# Nanobody substitutions against an Escherichia coli glycosyltransferase

Target, an Escherichia coli glycosyltransferase (possibly a single domain): MNDSSRSFSVLMSLYYKEDPVYLDSCFASLANQLLLPTEIVCVFDGPLNAELESVVFKWSEKLNITIVRLPVNVGLGNALNNGLAHCSFDIVARMDSDDICLPERFQKQIPLFLVIKTLYC

Starting nanobody, numbered sequentially along the chain: QVQLQESGGGLVQPGGSLRLSCAASGRSFSIYKASWFRQAPGKEREFVATAHWESSKTFYADSVQGRFTVSRDNAKNTVYLQMNSLKPEDTAVYYCAIHFWDDYYPGSLYWGQGTQVTVSS

The predicted pose of the binder on its target:
Amino acid sequence: MNDSSRSFSVLMSLYYKEDPVYLDSCFASLANQLLLPTEIVCVFDGPLNAELESVVFKWSEKLNITIVRLPVNVGLGNALNNGLAHCSFDIVARMDSDDICLPERFQKQIPLFLVIKTLYC
Amino acid sequence: QVQLQESGGGLVQPGGSLRLSCAASGRSFSIYKASWFRQAPGKEREFVATAHWESSKTFYADSVQGRFTVSRDNAKNTVYLQMNSLKPEDTAVYYCAIHFWDDYYPGSLYWGQGTQVTVSS
Repeated sequence: MNDSSRSFSVLMSLYYKEDPVYLDSCFASLANQLLLPTEIVCVFDGPLNAELESVVFKWSEKLNITIVRLPVNVGLGNALNNGLAHCSFDIVARMDSDDICLPERFQKQIPLFLVIKTLYC
Repeated sequence: QVQLQESGGGLVQPGGSLRLSCAASGRSFSIYKASWFRQAPGKEREFVATAHWESSKTFYADSVQGRFTVSRDNAKNTVYLQMNSLKPEDTAVYYCAIHFWDDYYPGSLYWGQGTQVTVSS
């Protein structure tokens, strides 16, 4: 009935110095959420190495990841602004590549945002 | 400029089937992702399905899993949504959205104008 209350984007940015072990744990925590993100927008802020790309592609088997490839590193703020344009939903949760979320994070957080709608103008 | 045209909506009885089409016009592109969304009156836009061509992965909302199928015809630059076992809860305006990659800038999200699907006895 209230499926719109569960649709949200996760937004994150990666650059070439990210730690692939931490990134793997980050995605694992997203896959373990009680309320799964509807999509993950993952910005490649400039070219990444093969190890980092392999982690993203591995998790793309289980998570709905949209990859936004930037040809050069433009910095975190600009990268996230570019990624935001690719988010399909009004609710966007920012996540750093080395964050680990408890399983109930989105189950608890997302309903709070449904009380405060962002009206499109 | 790219334009998306949805078609195939209409009135159908519960348990029936419809196939929606989303034809992209303009030029041939490196389209890596196409999505379907829906919006019922007074509700937020909701995710239905996404097909990722680079990985050959498709994701479905839980409410439609097993009943809806996304496909494409590359020769016609068209994406389809086959909807089977339709329920009154599937009543909504259905939108397609296409992402493509631009070598100089992040890809853009293009939206169709929507096609109405009504499921009622």

All structures and effects on binding came from computational prediction, and none was measured.

## 1. Y32N and H52I

According to the model, Y32N in CDR1 with H52I in CDR2 likely diminished binding. Binder H52 had hydrogen-bonded to target N64, which an isoleucine side chain cannot do, while Y32 had only grazed the target. The design could not be placed confidently, so the starting nanobody remained the parent sequence.

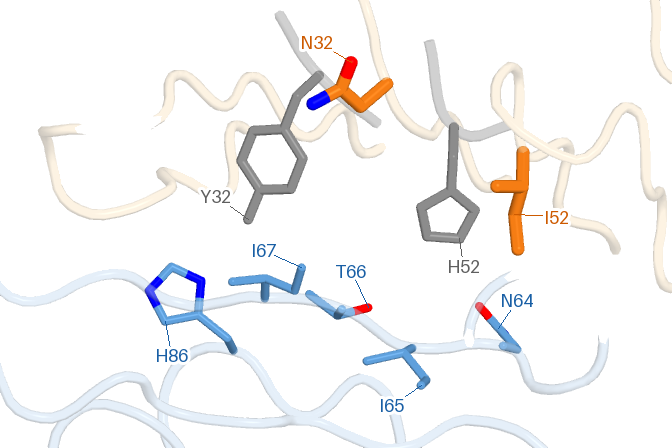
H52I and Y32N, with old side chains gray, new ones orange, and target N64, I65, T66, I67 and H86 blue. In every panel, a dashed line is a polar contact in that particular model; the text goes by what most predictions agree on, which may be fewer bonds.

## 2. T50H and W101V

The predicted grip of the T50H/W101V design loosened. In CDR3, W101 had rested against target R69, and in CDR2, T50 had brushed target N64. Valine offers much less surface than tryptophan, but without a reliable pose the two effects could not be separated. Neither substitution was kept.

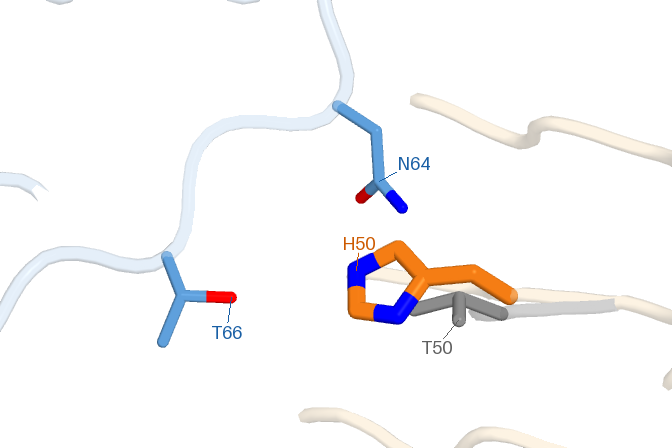
T50H laid onto the parent's pose, near target N64 and T66.

## 3. T50I and F59W

The computed binding verdict for T50I with F59W, both in CDR2: worsened. Binder F59 had lain against target K62, L63 and N64. Tryptophan may have been too large there, or isoleucine too nonpolar beside N64. No dependable complex emerged, and the pair was dropped.

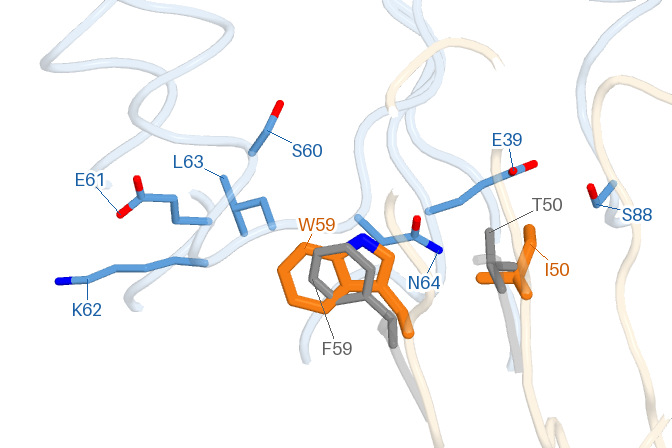
F59W and T50I with target E39, S60 through N64, and S88.

## 4. K57G and W101Y

Relative to the parent sequence, K57G with W101Y was predicted to bind worse. Glycine removed the CDR2 side chain that had formed a salt bridge with target E61, and tyrosine shrank the ring that had met target R69. Either could have mattered, but the pose was uncertain. Both were discarded.

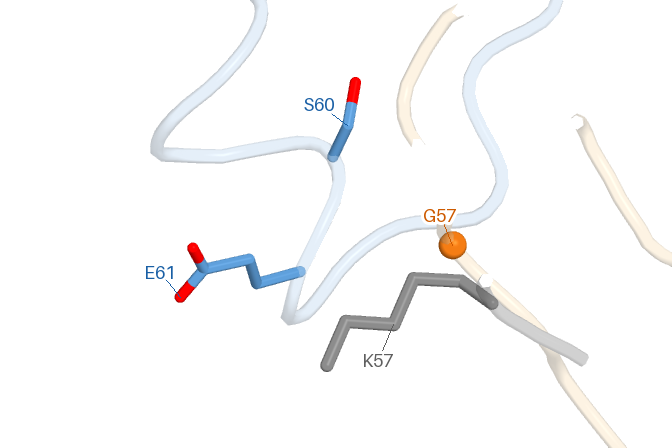
K57G beside target S60 and E61.

## 5. F59H and G107T

Against the target, the F59H/G107T form performed worse than the parent sequence in the model. Histidine made the ring facing target K62 through N64 more polar. Threonine may have restricted CDR3, where the G107 backbone had hydrogen-bonded to target H86. The design lacked a trustworthy pose and was set aside.

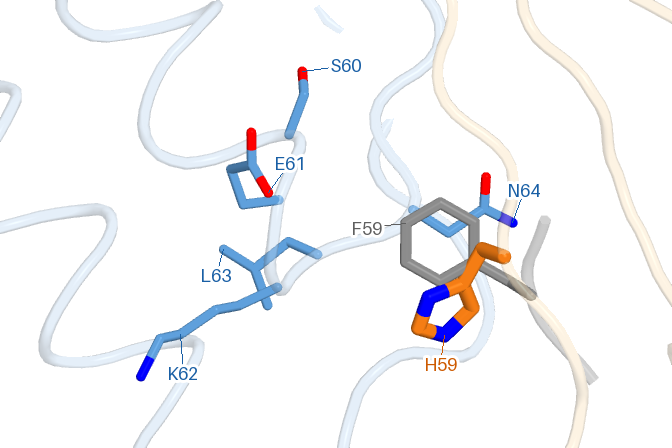
F59H with target S60 through N64.

## 6. Y32P and F59L

As a variant of the parent sequence, Y32P with F59L was a weaker predicted binder. Leucine kept position 59 hydrophobic but gave up the flat ring, while proline could have distorted CDR1. No reliable placement was available to test either idea, and the parent sequence stood.

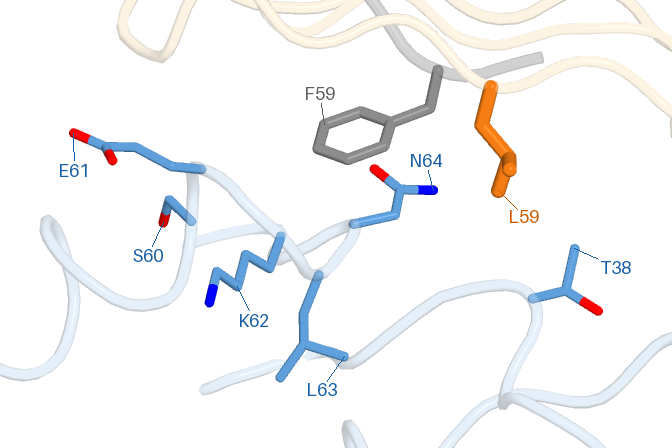
F59L with target T38 and S60 through N64.

## 7. F59N and P106T

The model indicated that F59N with P106T likely reduced binding. Both put polar groups at sites of nonpolar packing: binder F59 had met target K62 through N64, and P106 in CDR3 had met target V68 and L70. The new contacts were unresolved, and neither substitution was retained.

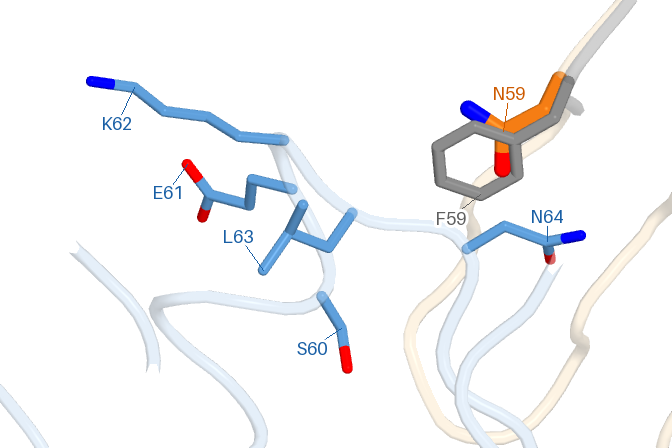
F59N beside target S60 through N64.

## 8. K33Y and L109N

With K33Y and L109N, the modelled hold on the target loosened. In CDR1, K33 had made a salt bridge to target E39 and a hydrogen bond to T66, whereas L109 in CDR3 had hardly reached target A85. Losing the lysine was a plausible cause, though not isolated. The design had no convincing pose and was dropped.

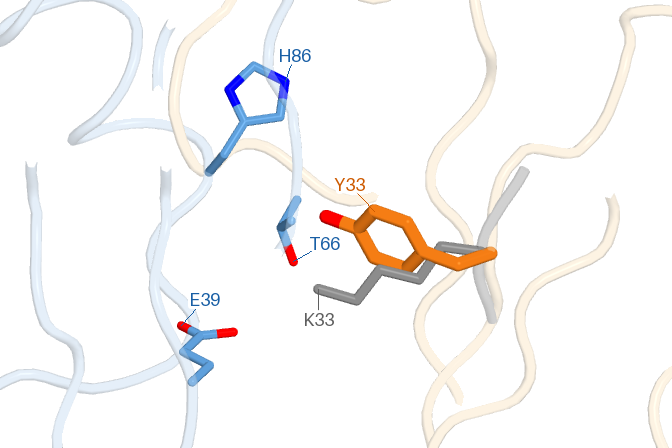
K33Y laid onto the parent's pose, with target E39, T66 and H86.

## 9. T50H

For T50H alone, the predicted verdict was worsened binding. Binder T50 had made only glancing contact with target N64, yet replacing it left no confident placement. Together with designs 2 and 3, this suggested little room for a larger side chain. Threonine stayed.

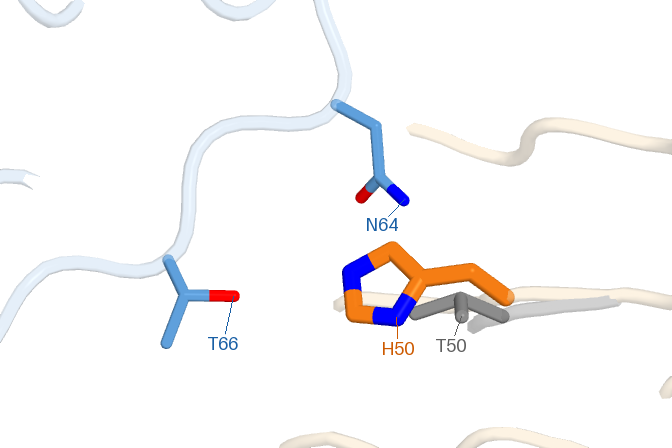
T50H superimposed on the parent's pose, beside target N64 and T66.

## 10. E54Y and F59L

Compared with the parent sequence, E54Y with F59L probably bound worse, by the model's estimate. In CDR2, E54 had made no consistent target contact, so suspicion fell on the lost F59 ring, although the tyrosine could have contributed. The binding geometry was unresolved, and neither was kept.

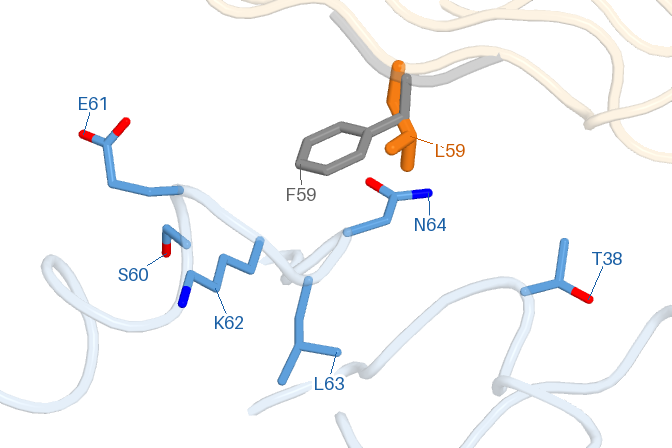
F59L laid onto the parent's pose, with target T38 and S60 through N64.

## 11. Y105G and L109F

The Y105G/L109F form, altered twice in CDR3, was predicted to perform better than the parent sequence. Where L109 had skimmed target A85, F109 packed against target H86. Y105 had lacked a steady contact, and G105 lightly touched target R69 and P71. Binder Y32 gained packing with target I67, while P106 lost target V68. An aromatic partner for H86 may have helped, as may a more flexible loop. Both substitutions entered the parent sequence.

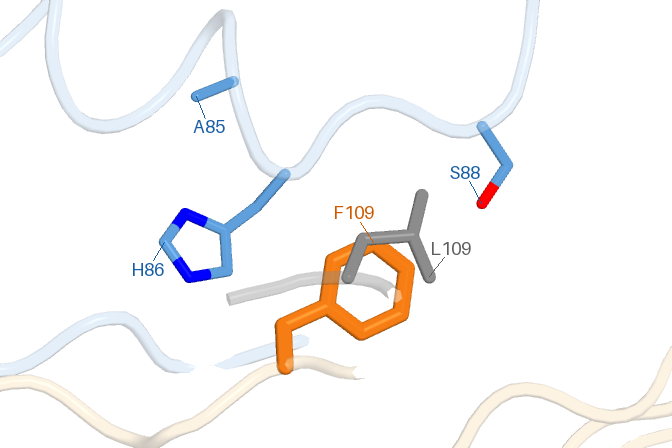
L109F with target A85, H86 and S88.

## 12. F59K

F59K made the new parent sequence a far weaker predicted binder, and was rejected. The model could not settle on a pose. Lysine replaced the ring lying along target K62, L63 and N64 with a flexible, positive chain near another lysine. Like the earlier replacements at 59, this suggested that the patch suited phenylalanine's size and nonpolar face.

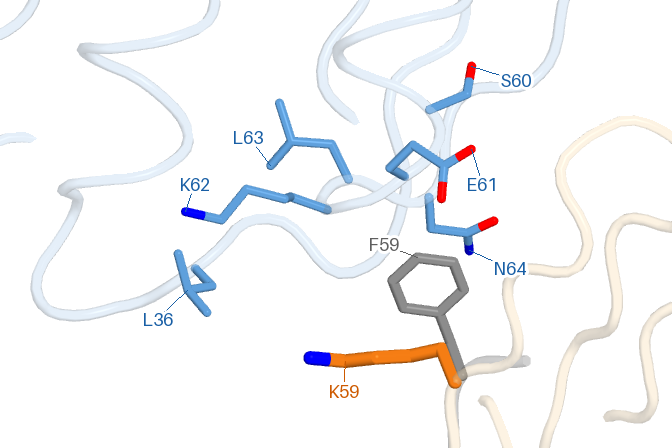
F59K laid onto the parent's pose, with target L36 and S60 through N64.

## 13. S55T and S108Y

By the model's account, S55T in CDR2 with S108Y in CDR3 likely enhanced binding. Neither serine had held a steady contact. T55 now leaned on target F57, plausibly through its added methyl group, and Y108 grazed target H86. Binder Y32 and the P106 backbone also gained hydrogen bonds to H86. Both substitutions were carried forward, their separate contributions unknown.

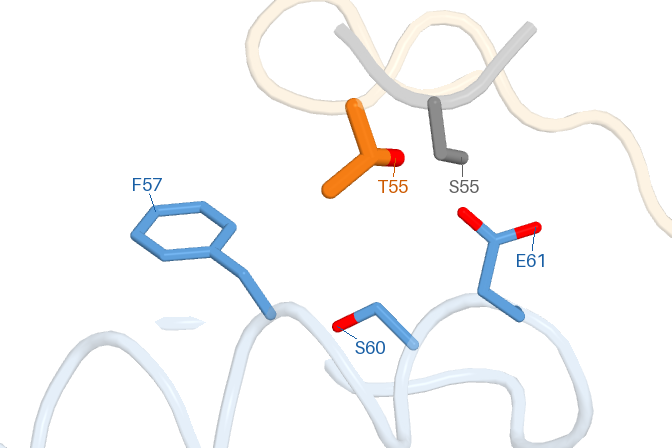
S55T with target F57, S60 and E61.

## 14. E54D

The predicted grip of the E54D design tightened. In the current parent sequence, E54 had packed against target F57 and formed a salt bridge with R69, whereas the shorter D54 merely brushed target I67. Framework W111 gained contact with target S88, and binder Y32 lost its hydrogen bond to target H86. These contacts did not explain the gain. D54 was kept.

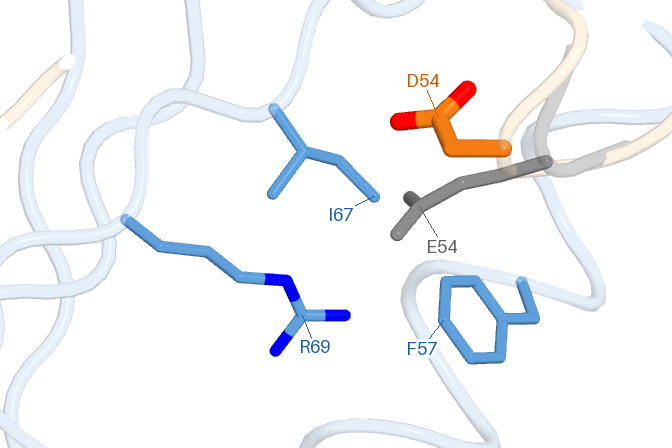
E54D with target F57, I67 and R69.

## 15. D54E and Y104S

The computed verdict on D54E with Y104S was worsened binding. E54 regained target F57 without the R69 salt bridge, and CDR3 position 104 stayed in faint contact with target P71. Binder H99 gained packing with target T66, but the P106 backbone lost its hydrogen bond to target H86, a possible cause. The parent sequence was unchanged.

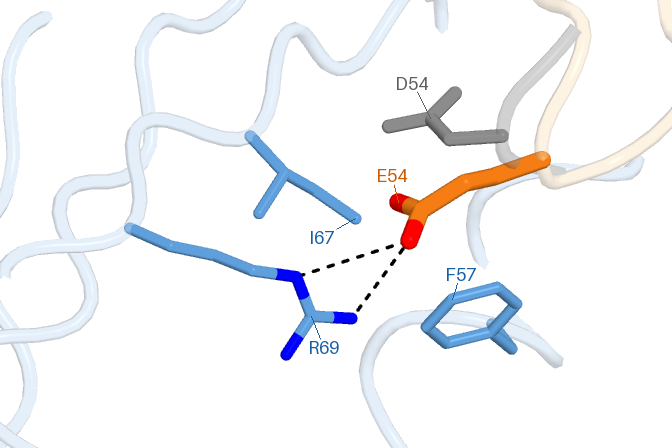
D54E with target F57, I67 and R69.

## 16. K57T and P106Y

Relative to the parent sequence, K57T with P106Y was expected to bind far worse. T57 kept contact with target E61 but lost S60. P106 had nestled against target L70 and N82, its backbone bonded to H86; Y106 instead met only target P71. Binder H99 also lost its hydrogen bond to H86. The bulky tyrosine may have displaced CDR3, though its effect was not isolated. Both were discarded.

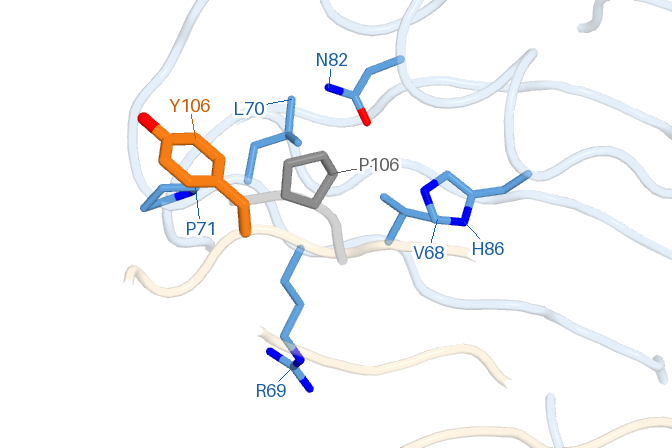
P106Y with target V68 through P71, N82 and H86.

## 17. H52N and D54E

Against the target, the H52N/D54E form outperformed the parent sequence in the prediction. N52 kept the hydrogen bond to the target I65 backbone but gave up the one to N64. Binder K33 bonded to N64 and lost its salt bridge with target E39, while H99 gained packing with target T66. E54 lay against target F57 and I67 and paired with R69. Both substitutions were kept. Only H52N distinguished this design from the lower-ranked design 13, which pointed to asparagine as the useful change.

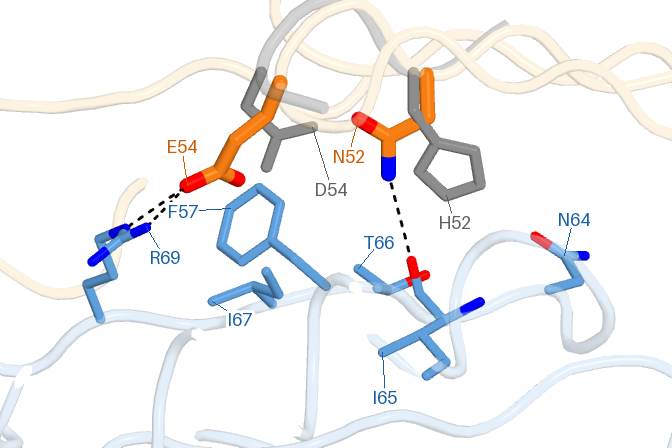
H52N and D54E with target F57, N64 through I67, and R69.

## What the predictions favored

Design 17 was the best overall, with a confidently modelled interface and far better predicted binding than the start. It carried H52N, S55T, Y105G, S108Y and L109F.

Final sequence: QVQLQESGGGLVQPGGSLRLSCAASGRSFSIYKASWFRQAPGKEREFVATANWETSKTFYADSVQGRFTVSRDNAKNTVYLQMNSLKPEDTAVYYCAIHFWDDYGPGYFYWGQGTQVTVSS

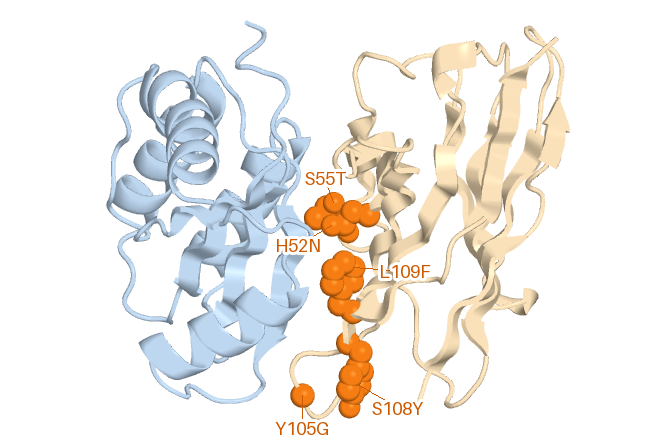
The final complex, with the target pale blue, the binder pale orange, and side chains differing from the start as orange spheres.

In CDR2, the predictions favored phenylalanine at 59 against target K62 through N64, a small threonine at 50, and a compact hydrogen-bonding asparagine at 52. Binder T55 met target F57, and positive K57 paired with target E61. Position 54 accepted either acidic residue, so its salt bridge to target R69 appeared optional.

In CDR3, they favored surrounding target H86 with hydrogen-bonding H99, the P106 backbone and aromatic F109. CDR1 residues Y32 and K33 added hydrogen bonds along target N64 through I67, and framework F37, R45, F47 and W111 covered target T38, S88 and F89.

The clearest things to avoid were lysine at binder position 59 and histidine at 50. Every design replacing K33, K57, W101 or P106 also fared worse in the predictions, although each carried a second substitution.